The target was a STAS/SEC14 domain-containing protein from an unclassified Syntrophorhabdus.

Target sequence: MAFHISTVKAEGFITIIISGNMTKKDAQAIFQEIIEEVRRSKPDRVLVDLRNSKGRPGIASTYMMVRDYPINTPRVKTAIVDLEENKEFTLFYESVAVNWGYPTRCFDSIDEAEKWLRSGTTP

Starting nanobody, numbered sequentially along the chain: QVQLQESGGGLVQAGGSLRLSCAASGTDLSDYVSGWYRQAPGKERELVAGISNDIPYRYADSVKGRFTISRDNAKNTVYLQMNSLKPEDTAVYYCAVTRWRYVGIRDNDPYWGQGTQVTVSS

This is the structural model for those sequences.
Amino acid sequence: MAFHISTVKAEGFITIIISGNMTKKDAQAIFQEIIEEVRRSKPDRVLVDLRNSKGRPGIASTYMMVRDYPINTPRVKTAIVDLEENKEFTLFYESVAVNWGYPTRCFDSIDEAEKWLRSGTTP
Amino acid sequence: QVQLQESGGGLVQAGGSLRLSCAASGTDLSDYVSGWYRQAPGKERELVAGISNDIPYRYADSVKGRFTISRDNAKNTVYLQMNSLKPEDTAVYYCAVTRWRYVGIRDNDPYWGQGTQVTVSS
Repeated sequence: MAFHISTVKAEGFITIIISGNMTKKDAQAIFQEIIEEVRRSKPDRVLVDLRNSKGRPGIASTYMMVRDYPINTPRVKTAIVDLEENKEFTLFYESVAVNWGYPTRCFDSIDEAEKWLRSGTTP
Repeated sequence: QVQLQESGGGLVQAGGSLRLSCAASGTDLSDYVSGWYRQAPGKERELVAGISNDIPYRYADSVKGRFTISRDNAKNTVYLQMNSLKPEDTAVYYCAVTRWRYVGIRDNDPYWGQGTQVTVSS
């Protein structure tokens, strides 16, 4: 099953919306697309919305994916929004990503994700 | 080929309501992420509300709790219900759609409607 991406740029955010069924290899492809978009658009903040998609990589696949991110991967503030049913994945991904130095948090609420993305701006 | 026709704009007193419609032709809206944008004179166009399939993914802070985006795939139409309207909501409102794309394909430019004027008097 193929998955699809849509990118919406607004208000200093890039919002990347994913739909369809994800296989193990699809998670890596999604990451590459996000990184390419970040390099091209150079956004201040990224919101990734996974709520339209199904399937998540397992623990080992998630760890290896983050471990194998290229050394020059951009460190942009990123919120990930997913459904509560996927919290095993999102809690683990956030933990691994933060451990590797990525400013990433996961949410089951779009409003909380947006609030976090706007926070921390130095006055 | 993608054509978007906005309707439902007009003049309304503060506190009133309007419902904007965006009817699509030449395509199926299920192939797109849809949004309502607005542009007031002298300002940049801003995203007001966005919907992916049937899940709203964005509301501008200034409209939260007052505006609701929805989509009716059977009518191939995106709606924006605007309640408790304020003079600062005065703008041209545009419908836009962005294609769902496969990984590696770069064509993600939105298609735009021609806009509908909303004027809120005090």

All structures and outcomes described here are computational predictions, and none has been checked by experiment.

The first mutant, R58E, reversed a charge in the nanobody's CDR2. Arg58 had formed salt bridges with the target's Glu11 and Glu114 and rested against Phe13, with the like-charged Arg118 nearby. The mutant was predicted to bind far worse than the starting design, which remained the baseline. No reliable complex emerged, probably because the new carboxylate would face two acidic side chains.

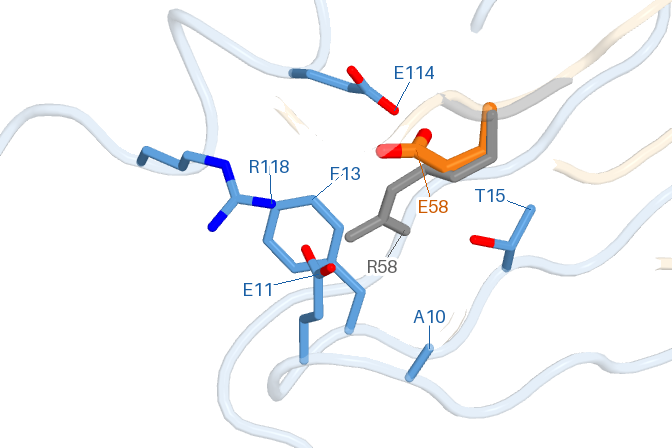
R58E overlaid on the baseline pose near target Glu11, Phe13 and Glu114, with the old side chain in gray, the new one in orange and target residues in blue. These views use one predicted model apiece and draw its polar contacts as dashes; a bond that most other predictions lack is treated as absent in the text.

V103L lengthened a CDR3 side chain that lay against the target's Phe3 and Glu33. Predicted binding was essentially unchanged, and valine stayed. Leucine additionally reached target Ile5 and Ala29, but the backbone of nanobody Gly104 lost its hydrogen bond to Glu33, so gain and loss may have cancelled.

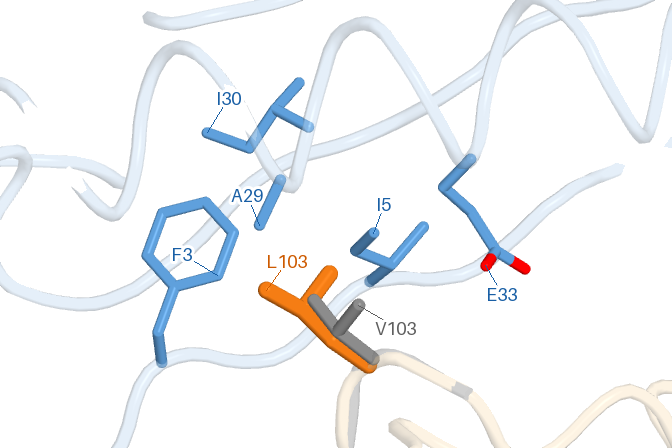
V103L beside target Phe3, Ile5, Ala29 and Glu33.

In CDR2, Y57W enlarged the aromatic ring that covered the target's Val8 and Ile17. This mutant was predicted to bind worse, and its placement on the target was uncertain. The indole may have been the wrong shape for a hydrophobic patch that suited tyrosine.

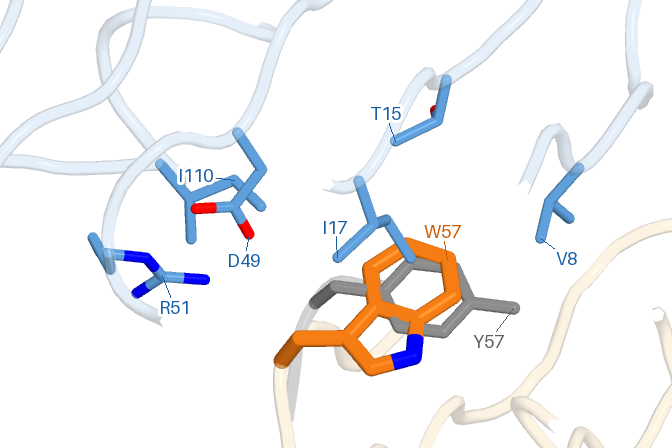
Y57W with target Val8, Thr15 and Ile17.

R101F replaced a CDR3 arginine that packed against target Ile5, shared a backbone-to-backbone hydrogen bond with it and formed a salt bridge with Glu33. Predicted binding fell sharply, leaving no dependable pose. Phenylalanine could in principle keep the backbone bond, but it offered Glu33 no charge partner and put a rigid ring in place of a flexible chain.

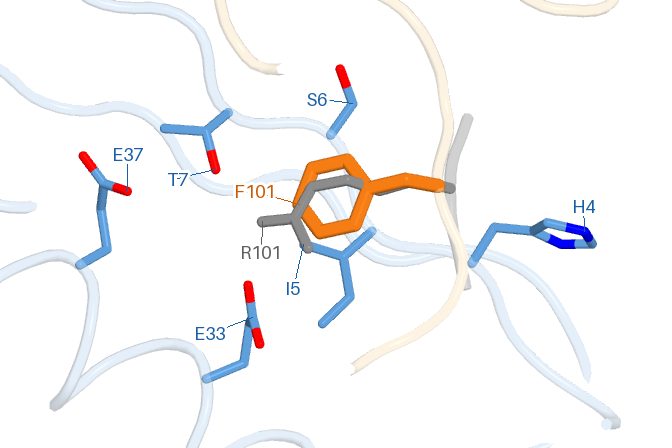
R101F near target Ile5, Glu33 and Glu37.

Ser52 of CDR2 touched the target's Ile17 and was hydrogen-bonded to the target's Asn52. With S52K, the nanobody was predicted to bind far worse and could not be docked with confidence. A long, charged side chain probably found no room against the hydrophobic Ile17.

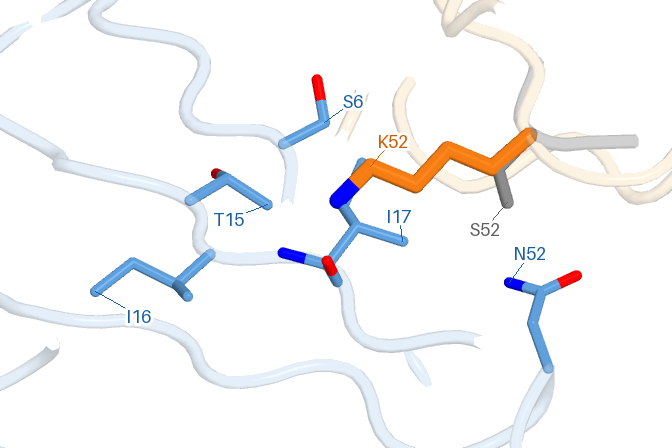
S52K overlaid on the baseline pose, next to target Ile17 and Asn52.

R106G removed a CDR3 side chain that formed salt bridges with target Glu33 and Glu36 while lying close to Arg40. The mutant was expected to bind about as well as the baseline and was not adopted. Glycine made no lasting contact, and nanobody Asn108 lost its hydrogen bond to the backbone of target Thr7. The salt bridges apparently added little overall, perhaps because repulsion from Arg40 offset them.

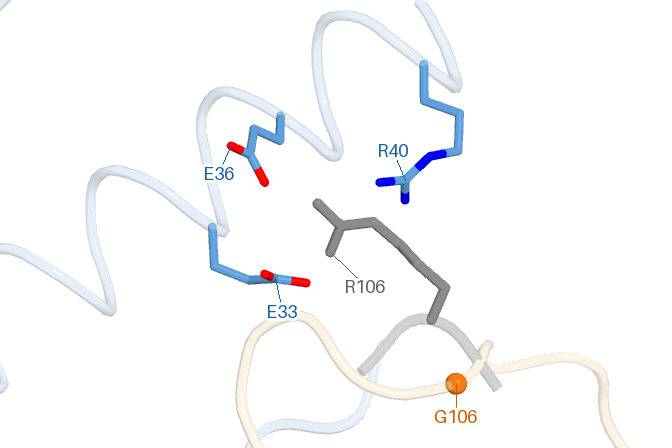
R106G with target Glu33, Glu36 and Arg40.

S52T added a methyl group to the CDR2 serine that met target Ile17 and Asn52. The prediction was for worse binding. Threonine kept the hydrogen bond and packed against both residues, although nanobody Val103 lost touch with target Glu33. The local contacts did not explain the decline, but a branched side chain may have nudged the nanobody out of position.

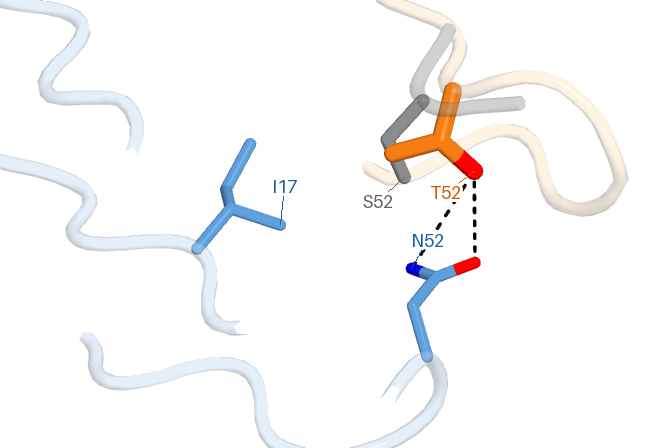
S52T beside target Ile17 and Asn52.

Y57N exchanged the CDR2 ring over target Val8 and Ile17 for a small amide. Much worse binding was predicted, with no well-defined complex. Asparagine presumably left these hydrophobic residues poorly covered. Together with the tryptophan mutant, this suggested a need for a ring of about tyrosine's size.

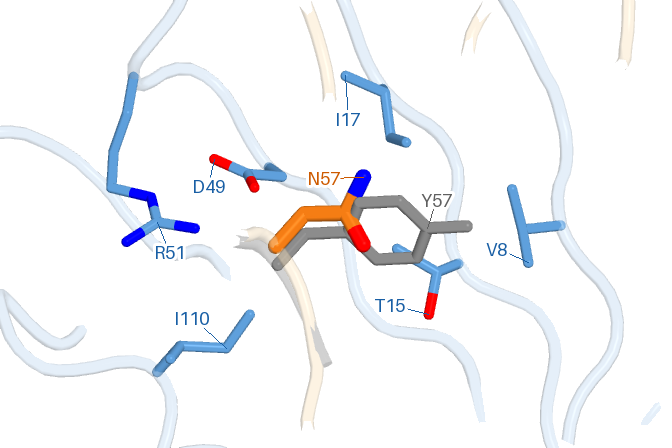
Y57N near target Val8, Thr15 and Ile17.

R99D reversed the charge of a CDR3 residue that only grazed the target's Ile5 and Ser6. The mutant was predicted to bind far worse, and no trustworthy pose was found. Such faint contacts could not account for the loss. Arg99 may have supported the loop's conformation, or an added negative charge may have been unwelcome near the target's acidic residues.

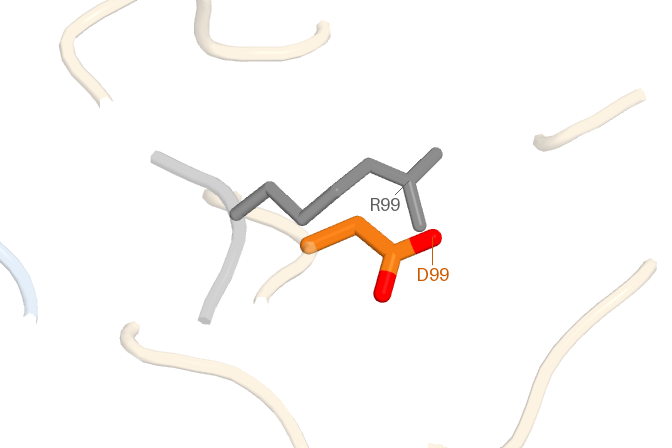
R99D, with no target residue close enough to be drawn.

S52G stripped away the CDR2 side chain that contacted target Ile17 and Asn52. Modelled binding was worse, and the nanobody's position became uncertain. Glycine had no side-chain carbon to set against Ile17 and may also have loosened the loop.

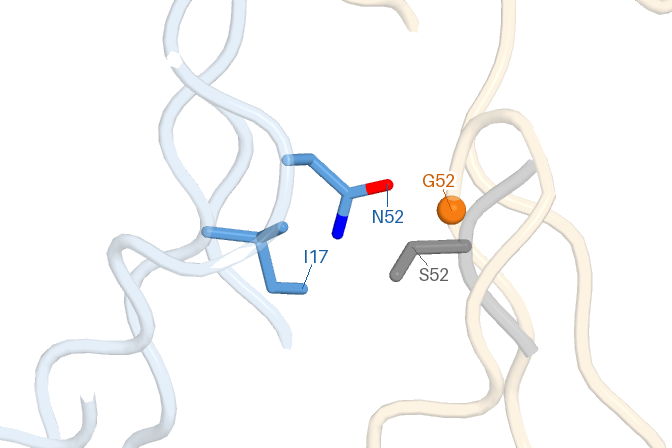
S52G with target Ile17 and Asn52.

Trp100 of CDR3 spanned two target strands, lying across His4, Ile5 and Ser6 on one and Ile17, Ile18 and Ser19 on the other. The W100N mutant was predicted to bind much worse and yielded no convincing complex. A small polar side chain could hardly replace the broad indole surface, which probably anchored the loop.

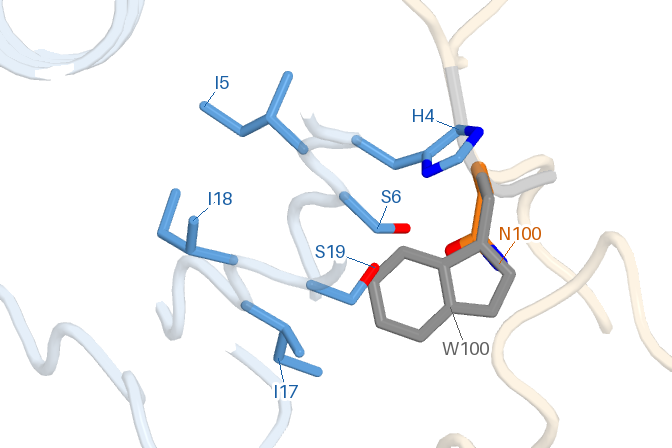
W100N against target His4 to Ser6 and Ile17 to Ser19.

R101S shortened the CDR3 residue that paired with the backbone of target Ile5 and reached Glu33. Binding was predicted to be worse, with the pose left in doubt. Serine, like phenylalanine, could not form the salt bridge, which pointed to a role for the long cationic side chain. Its milder penalty may have reflected less crowding.

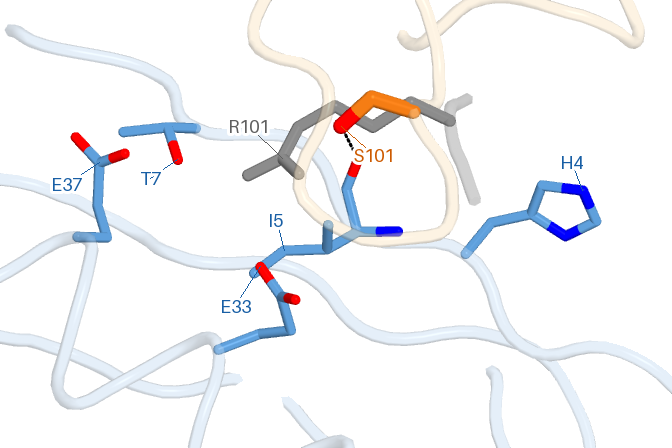
R101S near target Ile5, Glu33 and Glu37.

S52A removed only the hydroxyl from the CDR2 serine that touched target Ile17 and bonded to Asn52. This mutant was predicted to bind better and became the new baseline. Alanine still packed against Ile17, while the hydrogen bond disappeared, as did a contact between framework Leu47 and target Ala10. The series suggested that fit mattered more here than hydrogen bonding: glycine offered too little, threonine and lysine too much, and a methyl group suited Ile17 without the cost of burying a hydroxyl.

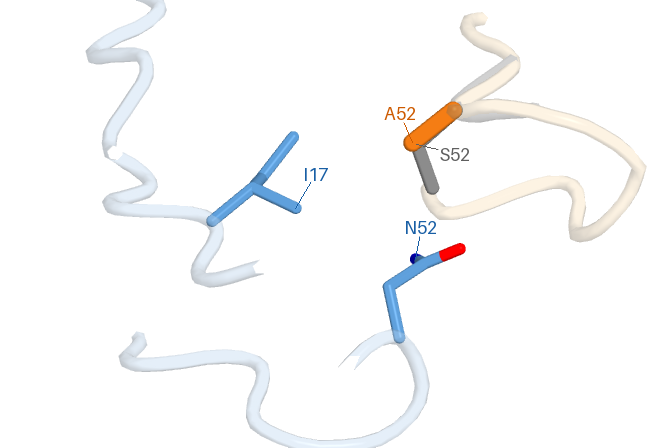
S52A beside target Ile17 and Asn52.

On this background, R58Y replaced the CDR2 arginine, which now lay against target Phe13 and formed a salt bridge with Glu114, still close to Arg118. Predicted binding improved, and the S52A/R58Y double mutant became the baseline. Tyrosine packed against both Ala10 and Phe13. Better nonpolar packing and relief from Arg118 probably outweighed the lost salt bridge. Positive charge was thus dispensable here, suggesting that the earlier glutamate had suffered from its own negative charge.

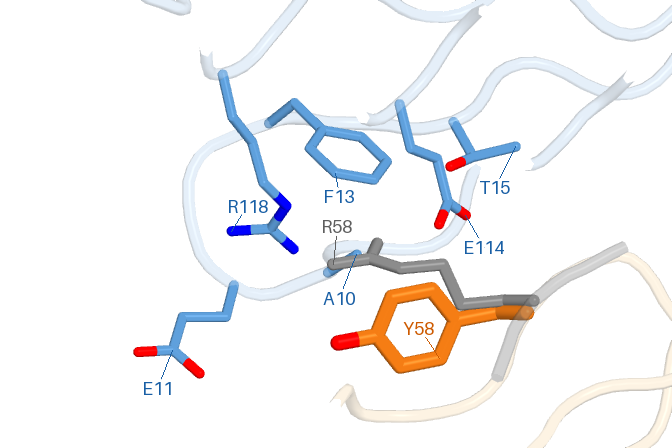
R58Y with target Ala10, Phe13, Glu114 and Arg118.

In the double mutant, Asn53 of CDR2 was hydrogen-bonded to the target's Asn52. Adding N53F gave far worse predicted binding and no credible docking arrangement. The phenyl ring could not make that bond and may have been too bulky for the site.

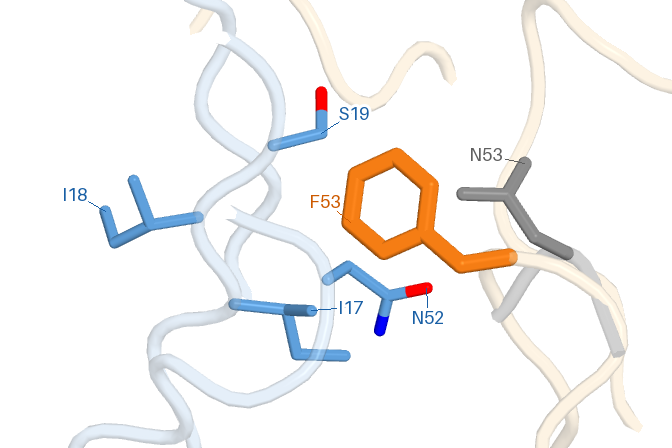
N53F overlaid on the baseline pose, near target Ile17, Ser19 and Asn52.

N108G removed a CDR3 side chain that, in the current baseline, only brushed target Thr7 and Glu37. The mutant was predicted to bind worse. Glycine made no persistent contact, but so little had been lost directly that extra loop flexibility seemed a likelier cause.

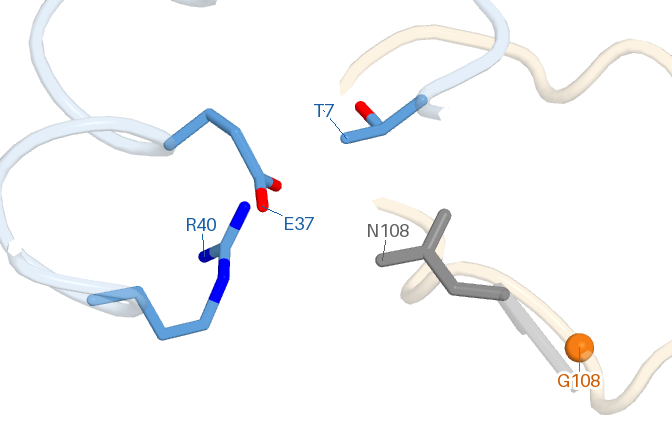
N108G near target Thr7, Glu37 and Arg40.

Val33 in CDR1 sat against the target's Ser6 and Ile17. V33R caused a large drop in predicted binding, and the complex could no longer be modelled reliably. As with lysine at nanobody position 52, a long, charged residue probably could not be accommodated beside Ile17.

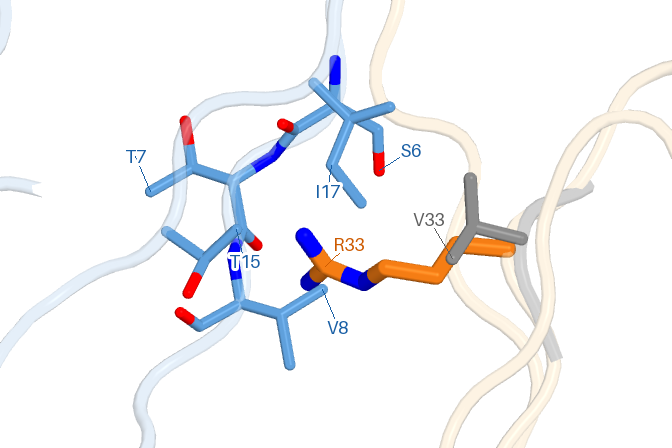
V33R overlaid on the baseline pose, beside target Ser6 and Ile17.

Y102R replaced a CDR3 ring that rested on the target's Met1 and His4. Predicted binding was about the same, and tyrosine was retained. Arginine made only a glancing contact with His4, which suggested that packing at the target's N-terminus contributed little.

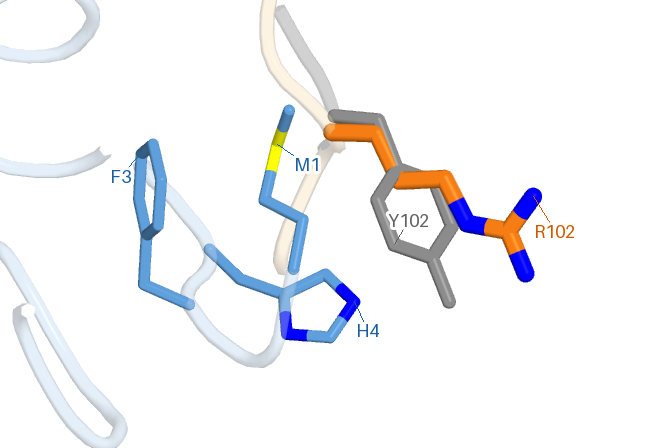
Y102R with target Met1, Phe3 and His4.

The best design was therefore S52A/R58Y. It had a confidently modelled interface and was predicted to bind far better than the starting nanobody.

Final sequence: QVQLQESGGGLVQAGGSLRLSCAASGTDLSDYVSGWYRQAPGKERELVAGIANDIPYYYADSVKGRFTISRDNAKNTVYLQMNSLKPEDTAVYYCAVTRWRYVGIRDNDPYWGQGTQVTVSS

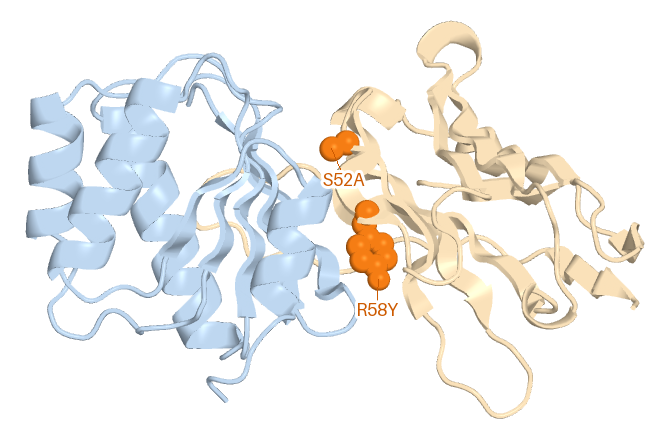
The final complex, with the target in pale blue, the nanobody in pale orange and the side chains of S52A and R58Y as orange spheres.

Overall, the predictions favored close, largely nonpolar coverage of the target's strands, centered on Ile17. On the nanobody, this meant a broad Trp100 across two strands, Tyr57 over Val8 and Ile17, a compact Val33, and a side chain of just alanine's size at position 52. At position 58, a neutral aromatic ring against target Ala10 and Phe13 was preferred to either charge. The favored polar contacts came from Asn53, bonded to target Asn52, and Arg101, which paired with the backbone of target Ile5 and reached Glu33 and Glu37 in the final model. Arg99 and Asn108 were best retained despite their slight contacts, whereas positions 102, 103 and 106 each tolerated the one substitution tried.

The changes to avoid, according to the predictions, were long charged side chains beside target Ile17, acidic residues at nanobody positions 58 and 99, bulky rings at 53 and 101, small polar replacements at 57, 100 and 101, and glycine at 52 or 108.